# Reading a Nanobody Interface on a Glutaredoxin Family Protein, One Replacement at a Time

The surface that this binder covers is a small patch where a loop runs into a helix. The loop offers a greasy side chain beside polar and acidic ones. The helix offers a proline and a leucine set among several positive charges, with an acidic residue further along. A binder here has to satisfy both characters, greasy and charged, at close quarters.

The target is a glutaredoxin family protein from *Vagococcus lutrae*, and the sequence shown may be one domain of it. The binder is a nanobody, a single antibody domain that reaches its target mainly through three loops, CDR1 to CDR3. Every structure described here is a computed model, and every effect on binding is a computational verdict, drawn from how a structure prediction model scored the interface; nothing was measured.

Target sequence: MKIKLYTTDSICPKCKLTKRKLNDMQLNYLEIIATDEDKKLLKEKGFLEFPVIVLNDNWEESWSGYRVDKLNELKE

Starting nanobody: QVQLQESGGGLVQAGGSLRLSCAASGRTSSIEDMGWFRQAPGKEREFVATIDVRSGSTYYTDSVKGRFTISRDNAKNTVYLQMNSLKPDDTAVYYCAALVIYTDSSGDYIPKIYWGQGTQVTVSS

A model of the two together, with the target as the first chain:
Amino acid sequence: MKIKLYTTDSICPKCKLTKRKLNDMQLNYLEIIATDEDKKLLKEKGFLEFPVIVLNDNWEESWSGYRVDKLNELKE
Amino acid sequence: QVQLQESGGGLVQAGGSLRLSCAASGRTSSIEDMGWFRQAPGKEREFVATIDVRSGSTYYTDSVKGRFTISRDNAKNTVYLQMNSLKPDDTAVYYCAALVIYTDSSGDYIPKIYWGQGTQVTVSS
Repeated sequence: MKIKLYTTDSICPKCKLTKRKLNDMQLNYLEIIATDEDKKLLKEKGFLEFPVIVLNDNWEESWSGYRVDKLNELKE
Repeated sequence: QVQLQESGGGLVQAGGSLRLSCAASGRTSSIEDMGWFRQAPGKEREFVATIDVRSGSTYYTDSVKGRFTISRDNAKNTVYLQMNSLKPDDTAVYYCAALVIYTDSSGDYIPKIYWGQGTQVTVSS
């Protein structure tokens, strides 16, 4: 399973919570600090907040924000 | 539960330097990130620099890269912003911020951002 995590370079509480949860679950992820182009793409996909998580490069398996429910499903 | 006190602001000529300090007190062991934000008159508060307290990783907004350096003294719970090659556009109130993450009795994470009251930096030409 491939986990991409789009974050921001500013203080982002939900980004930190998501990273902490993934680390506690011992799941590897690729953190991408969003460029201006990334932000445009994310808005076009309908995401209005960070972080944005994308599974297996599949935008239909993606969400934004701190989603404990979604994160817990990854361990199943 | 965390208090932040900025110092080191003032008036400086363009091309000059200032060093800001932010001392954290209270329940500081739960601090995850510290950083600096600034707000010029009539503008929104903007990110300047952050440091991840655990890893030491630092991040900067583009306009300050190569001129500003954030650092931390772990023994004193203090972060610094060394500001070199100052420009009039750097004029703003500078705010220290700290992200703290608490764990509640159910094991859920609760984030909180604490802010200082700000210190004025004025860069004259």

Residues are numbered sequentially along each chain, not by an antibody scheme.

On the target, the loop residues are Asp9, Ser10, Ile11 and Tyr66, and the helical ones are Pro13, Lys16, Leu17, Arg20, Lys21 and Asp24. In the starting model, the binder's CDR1 supplied two acids: Glu32 formed a salt bridge with target Arg20, and Asp33 formed one with target Lys16. In CDR2, Asp52 also bridged to Lys16, Thr50 touched Ile11, Tyr59 lay against Asp9 and Ile33, and Arg54 sat near the like-charged Arg20. CDR3 supplied Leu99, Ile101, Tyr109, Pro111 and Ile113, mostly against the helix. The framework residues Phe37 and Phe47 reached the loop, at Ile11 and at Asp9 and Ser10 respectively.

This starting nanobody was the first working design. Each new design changed the working design of the moment, and replaced it only if predicted to bind better.

## Ile101Asp

Ile101, in CDR3, rested against target Lys16, Leu17 and Arg20. The replacement exchanged a branched, greasy side chain for a short, negatively charged one.

Status of Ile101Asp: predicted affinity diminished greatly versus the working design, which stayed unchanged. The model settled on no reliable placement for Asp101, so there were no new contacts to read. Asp could in principle attract the nearby positive charges, but it probably could not replace the greasy contact with Leu17.

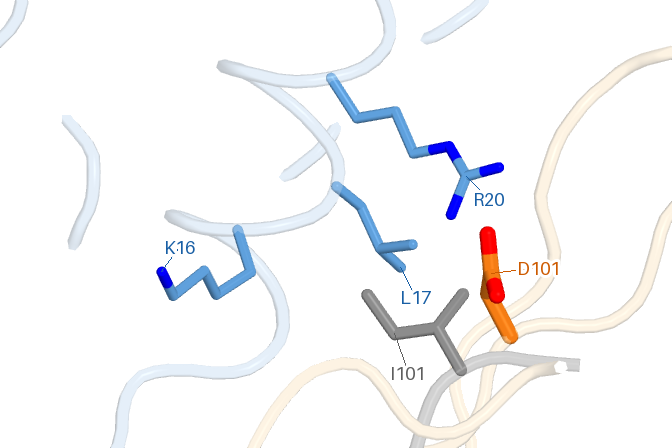
Ile101Asp in close-up, with the old side chain in gray, the new one in orange, and target residues Lys16, Leu17 and Arg20 in blue. Dashes in these pictures mark polar contacts in a single prediction; the text follows the consensus of the predictions, so the two can differ.

## Tyr109Arg

Tyr109, also in CDR3, lay against target Leu17 and Arg20 and formed a hydrogen bond with Asp24. The replacement put a long, positively charged side chain in place of the aromatic ring.

With Tyr109Arg present, the binder's hold on the target was predicted to loosen, and the working design was kept. No dependable pose emerged for Arg109. A likely reason is charge: target Arg20 and Lys21 are both positive, and Asp24 alone may not have compensated.

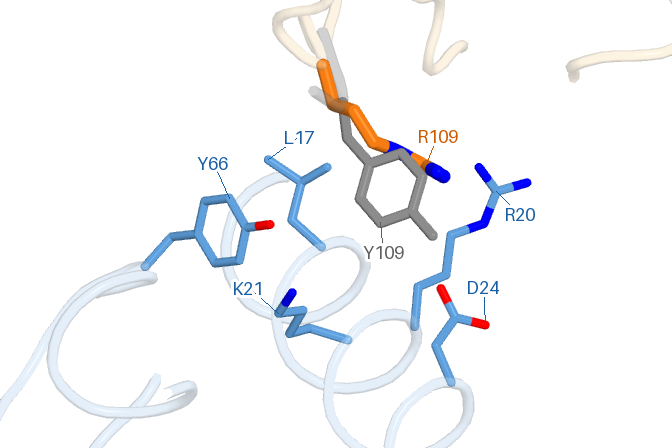
Tyr109Arg in close-up, with target residues Leu17, Arg20, Lys21, Asp24 and Tyr66.

## Ile113Ala

Ile113, near the end of CDR3, touched target Pro13. The replacement kept the position nonpolar but trimmed the side chain to a single methyl group.

Were the binder to take on Ile113Ala, the predicted result would be a large loss of binding, so the design was set aside. The model could not place this part of the interface with confidence. The smaller side chain probably left too little greasy surface to meet Pro13.

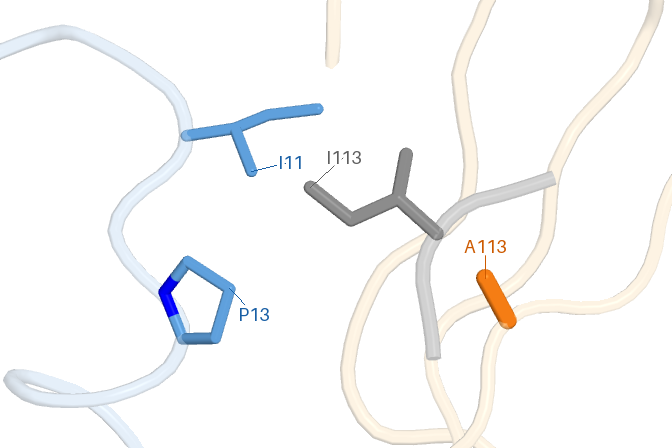
Ile113Ala in close-up, with target residues Ile11 and Pro13.

## Asp52Glu

Asp52, in CDR2, formed a salt bridge with target Lys16. The replacement kept the negative charge and lengthened the side chain by one carbon.

Given Asp52Glu, the variant was expected to roughly equal the working design in binding the target, and it was not carried forward. Glu52 kept the salt bridge with Lys16, which fits the even result, since the charge was the same. Elsewhere, the binder's Asp62 came near target Asp36, a pairing of like charges.

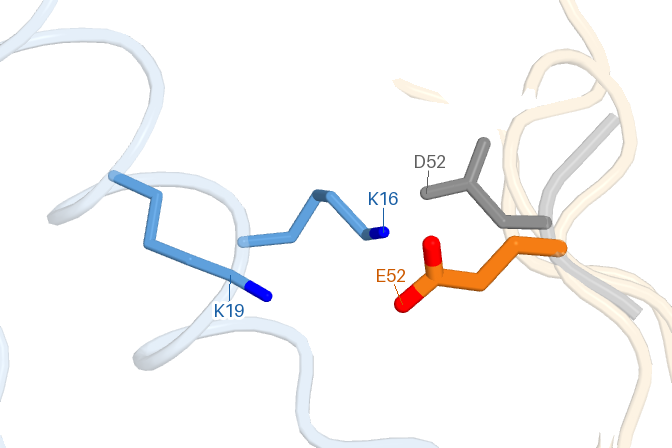
Asp52Glu in close-up, with target residues Lys16 and Lys19.

## Tyr109Trp

This design returned to Tyr109, which touched target Leu17 and Arg20 and was hydrogen-bonded to Asp24. The replacement kept an aromatic side chain but made it larger.

Status of Tyr109Trp: predicted affinity improved over the working design, and the variant became the new working design. Trp109 lay against Leu17, Arg20, Lys21 and Asp24. The hydrogen bond to Asp24 was no longer listed, but the larger aromatic surface touched more of the helix, which probably outweighed it. The binder's Asp33 also gained contact with target Ile11.

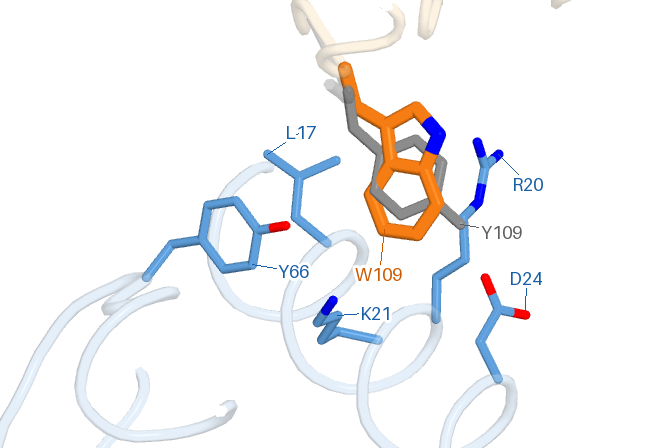
Tyr109Trp in close-up, with target residues Leu17, Arg20, Lys21, Asp24 and Tyr66.

## Leu99Trp

Leu99, in CDR3, sat against target Ile11, Pro13 and Lys16, where the loop meets the helix. The replacement introduced a much bulkier aromatic side chain.

Provided Leu99Trp was present, the binder's hold was predicted to loosen severely, and Trp109 remained in a working design that still had Leu99. No trustworthy pose was found for Trp99. Its size is the likeliest problem, in a spot that had been filled by a medium-sized side chain.

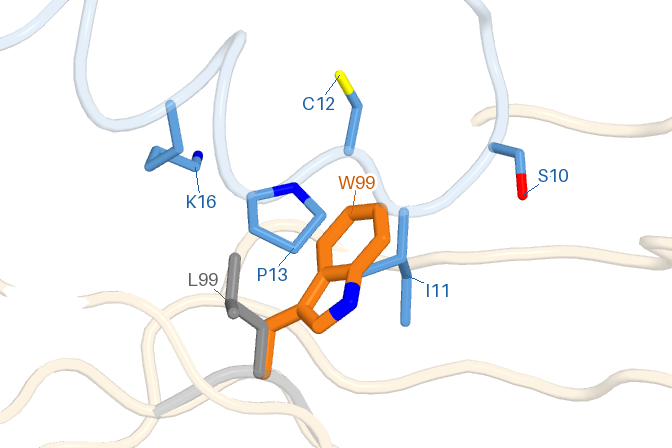
Leu99Trp in close-up, the variant laid onto the earlier design's pose, with target residues Ser10, Ile11, Cys12, Pro13 and Lys16.

## Leu99Tyr

The same leucine, still in contact with target Ile11, Pro13 and Lys16, was exchanged for a different aromatic side chain, smaller than tryptophan and carrying a hydroxyl group.

Were the binder to adopt Leu99Tyr, a large loss of binding would be the predicted result; the working design stood. Again the model gave no firm placement. Tyrosine is both larger and more polar than leucine, and either difference may have counted.

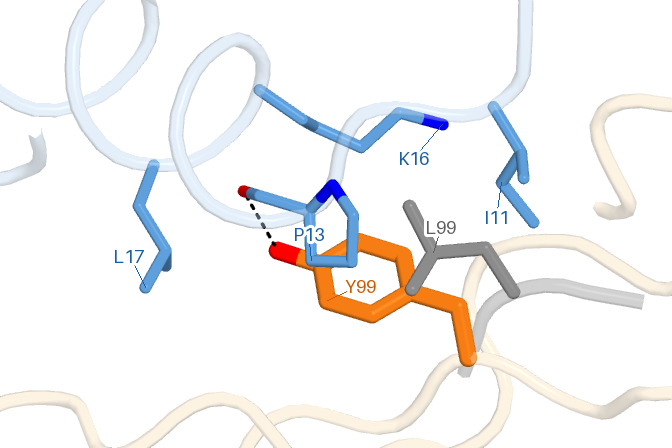
Leu99Tyr in close-up, with target residues Ile11, Pro13, Lys16 and Leu17.

## Asp52Glu, with Trp109 in place

The replacement at Asp52 was tried again, now in the working design carrying Trp109. Asp52 still formed its salt bridge with target Lys16.

Given Asp52Glu, the variant was again expected to come out about level with the working design, which was retained. Glu52 bridged to both Lys16 and Lys19. The longer acid reached a second positive charge, yet the prediction showed no clear benefit, and the contacts do not explain why.

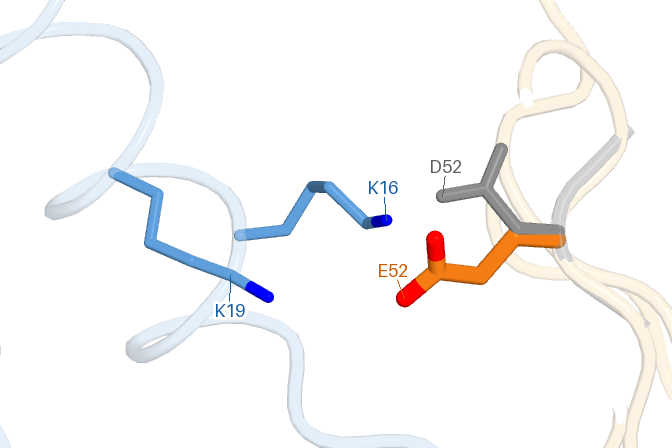
Asp52Glu in the Trp109 design, in close-up, with target residues Lys16 and Lys19.

## Tyr59Arg

Tyr59, in CDR2, lay against target Asp9 and Ile33. The replacement traded its aromatic ring for a long, positively charged side chain.

Status of Tyr59Arg: predicted affinity was about the same as that of the working design, which stayed in place. Arg59 kept contact with Asp9 and Ile33 and formed a salt bridge with target Glu31, but it also sat near the like-charged Lys19. Elsewhere, Asp33 lost its contact with Ile11, and Thr50 lost a hydrogen bond to the backbone of Asp9. These gains and losses may have roughly cancelled.

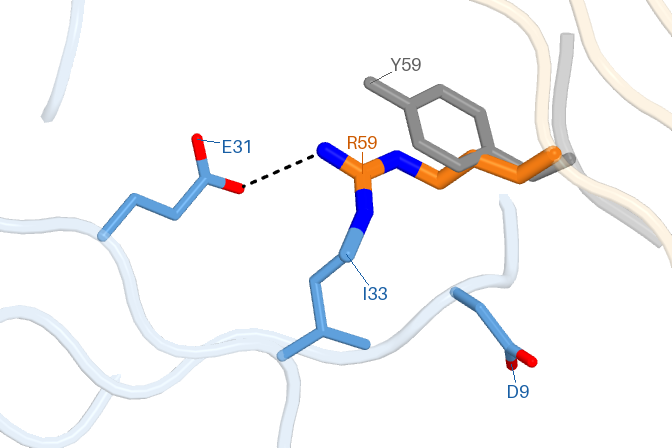
Tyr59Arg in close-up, with target residues Asp9, Glu31 and Ile33.

## Ile101Tyr

Ile101 still rested against target Lys16, Leu17 and Arg20. This time the replacement was a larger, aromatic side chain with a hydroxyl group.

With Ile101Tyr in the binder, its hold on the target was predicted to loosen greatly, and the change was dropped. Tyr101 had no confidently modelled position. The added size is a plausible cause, though without a reliable pose this remains a guess.

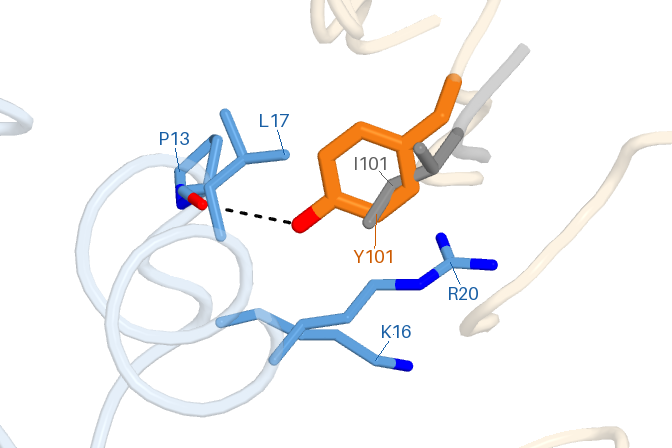
Ile101Tyr in close-up, with target residues Pro13, Lys16, Leu17 and Arg20.

## Leu99Arg

At Leu99, beside target Ile11, Pro13 and Lys16, the replacement was a long side chain with a positive charge.

Were Leu99Arg taken on, the predicted result would be a large loss of binding, so Leu99 was kept. No reliable contacts could be assigned to Arg99. Here a positive charge would replace a greasy side chain close to the positive Lys16, a poor match on both counts.

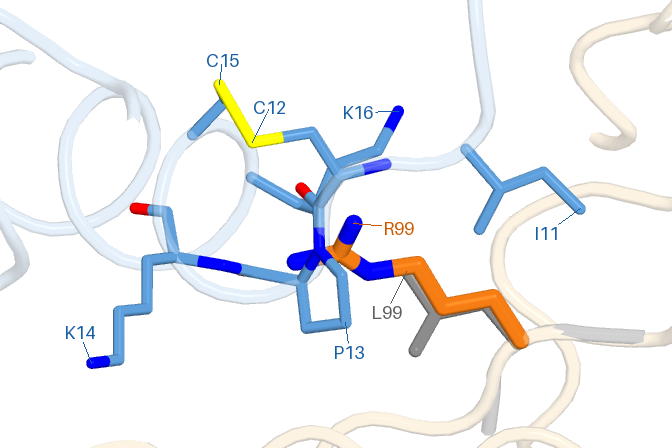
Leu99Arg in close-up, the variant laid onto the earlier design's pose, with target residues Ile11, Cys12, Pro13, Lys14, Cys15 and Lys16.

## Ile113Asn

Ile113 touched target Pro13. The replacement was a polar, uncharged side chain.

Given Ile113Asn, the variant was expected to fall far short of the working design, which was left as it was. Asn113 made only marginal contact with Ile11 and Pro13, and Thr50 lost its hydrogen bond to the backbone of Asp9. A polar amide is probably a weak partner for these two nonpolar residues.

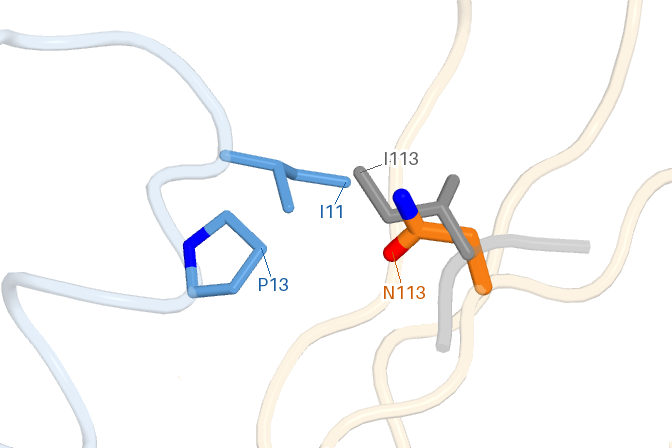
Ile113Asn in close-up, with target residues Ile11 and Pro13.

## Leu99Ile

This was the gentlest change at Leu99, which contacted target Ile11, Pro13 and Lys16. Isoleucine has the same atoms as leucine and is just as greasy, but it branches closer to the backbone.

Status of Leu99Ile: predicted affinity was greatly diminished versus the working design, so leucine stayed. The model offered no confident pose to explain this. Size and greasiness barely differ, which leaves side-chain shape as a tentative reason.

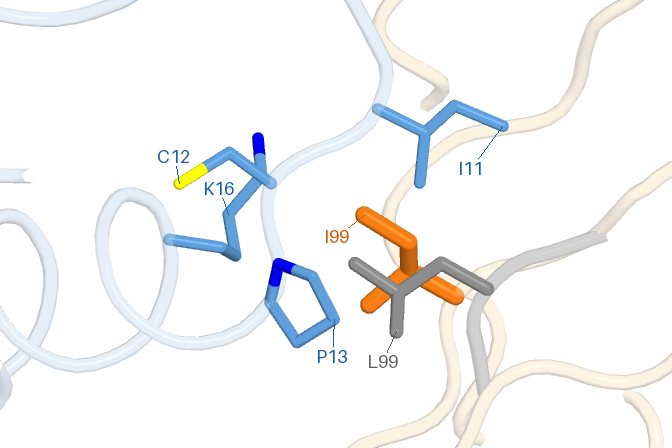
Leu99Ile in close-up, with target residues Ile11, Cys12, Pro13 and Lys16.

## Ile113Tyr

Ile113, against target Pro13, was now exchanged for a larger aromatic side chain.

With Ile113Tyr present, the binder's grip was predicted to loosen greatly, and the working design held its place. Tyr113 could not be placed reliably. Its extra bulk may not have fitted beside Pro13, but no contacts are available to confirm that.

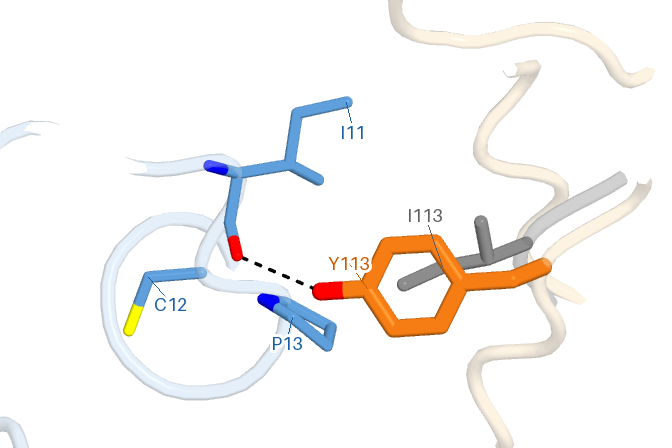
Ile113Tyr in close-up, with target residues Ile11, Cys12 and Pro13.

## Thr50Gly

Thr50, in CDR2, made a hydrogen bond to the backbone of target Asp9 and touched Ser10 and Ile11. The replacement removed the side chain altogether.

Were the binder to take on Thr50Gly, the predicted result would be an improvement in binding, and this variant became the working design, with Trp109 retained. Gly50 itself made no lasting contact. Instead, the binder's Tyr59 came to rest on Ser10 and Ile11, giving up Ile33, while Asp33 lost its contact with Ile11. Removing a side chain may have made room for Tyr59 to reach the loop.

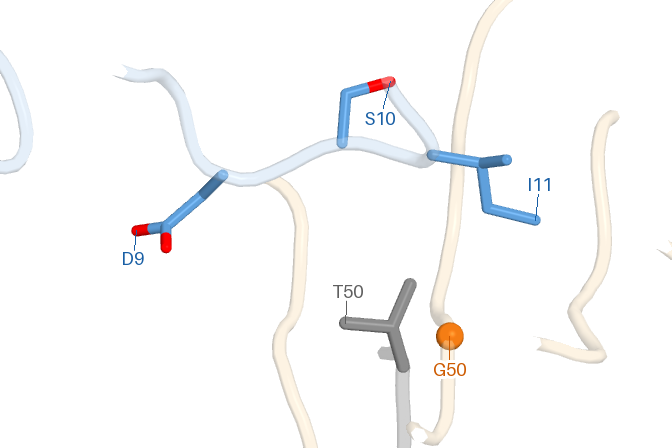
Thr50Gly in close-up, with target residues Asp9, Ser10 and Ile11.

## Tyr59Lys

In the working design with Gly50, Tyr59 touched target Ser10 and Ile11. The replacement was a flexible, positively charged side chain.

Given Tyr59Lys, the variant was expected to fall short of the working design, and Tyr59 was kept. Lys59 made a hydrogen bond to the backbone of Thr8 and touched Asp9, but it sat near the like-charged Lys19. It had lost the aromatic contact with Ile11 and, unlike the earlier Arg59, showed no salt bridge in return.

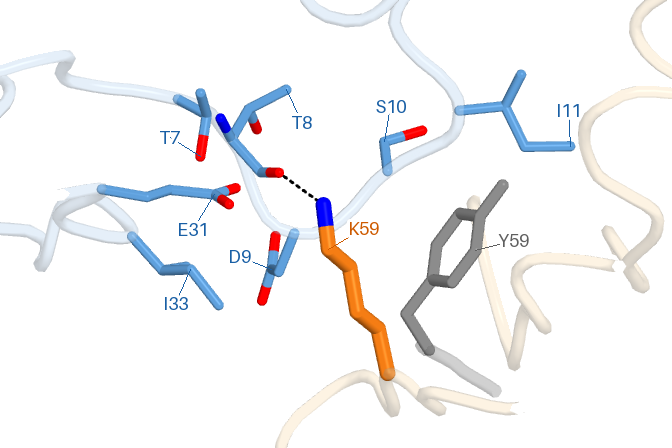
Tyr59Lys in close-up, with target residues Thr7, Thr8, Asp9, Ser10, Ile11, Glu31 and Ile33.

## The best design

The best design overall was the last working design, Tyr109Trp/Thr50Gly. It was predicted to bind far better than the starting nanobody, with moderate confidence in the modelled interface.

Final nanobody: QVQLQESGGGLVQAGGSLRLSCAASGRTSSIEDMGWFRQAPGKEREFVAGIDVRSGSTYYTDSVKGRFTISRDNAKNTVYLQMNSLKPDDTAVYYCAALVIYTDSSGDWIPKIYWGQGTQVTVSS

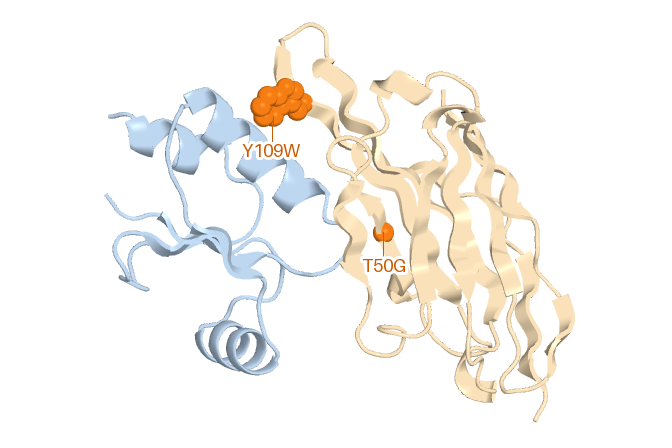
The whole final complex, with the target in pale blue, the binder in pale orange, and the side chains that differ from the start shown as orange spheres.

## What this target wants from a binder

The predictions favor a greasy CDR3 core against target Ile11, Pro13 and Leu17. Position 99 carried the strictest demand: leucine was preferred to tryptophan, tyrosine, arginine and even isoleucine. Position 113 favored isoleucine over a smaller, a polar and a larger side chain. Position 101 favored isoleucine over aspartate and tyrosine, though only those two were tried. At all three, the predictions advise against adding charge, polarity or bulk.

Position 109 is where a larger side chain was predicted to help. A broad aromatic such as tryptophan suited the helix from Leu17 to Asp24, while arginine, facing Arg20 and Lys21, did not.

The positive helix also favors acids. At position 52, aspartate and glutamate were predicted to serve about equally, each bridging to Lys16. Glu32 and Asp33 paired with Arg20 and Lys16 throughout, but neither was varied, so their importance is inferred from the contacts alone.

Around the Ile11 loop, the predictions favor glycine at position 50 with tyrosine at position 59. The advice on 59 depends on context: arginine was predicted to be tolerated when Thr50 was present, and lysine was disfavored once Gly50 was in place. An added positive charge there risks meeting Lys19, and seems to need a partner such as Glu31 to offset it.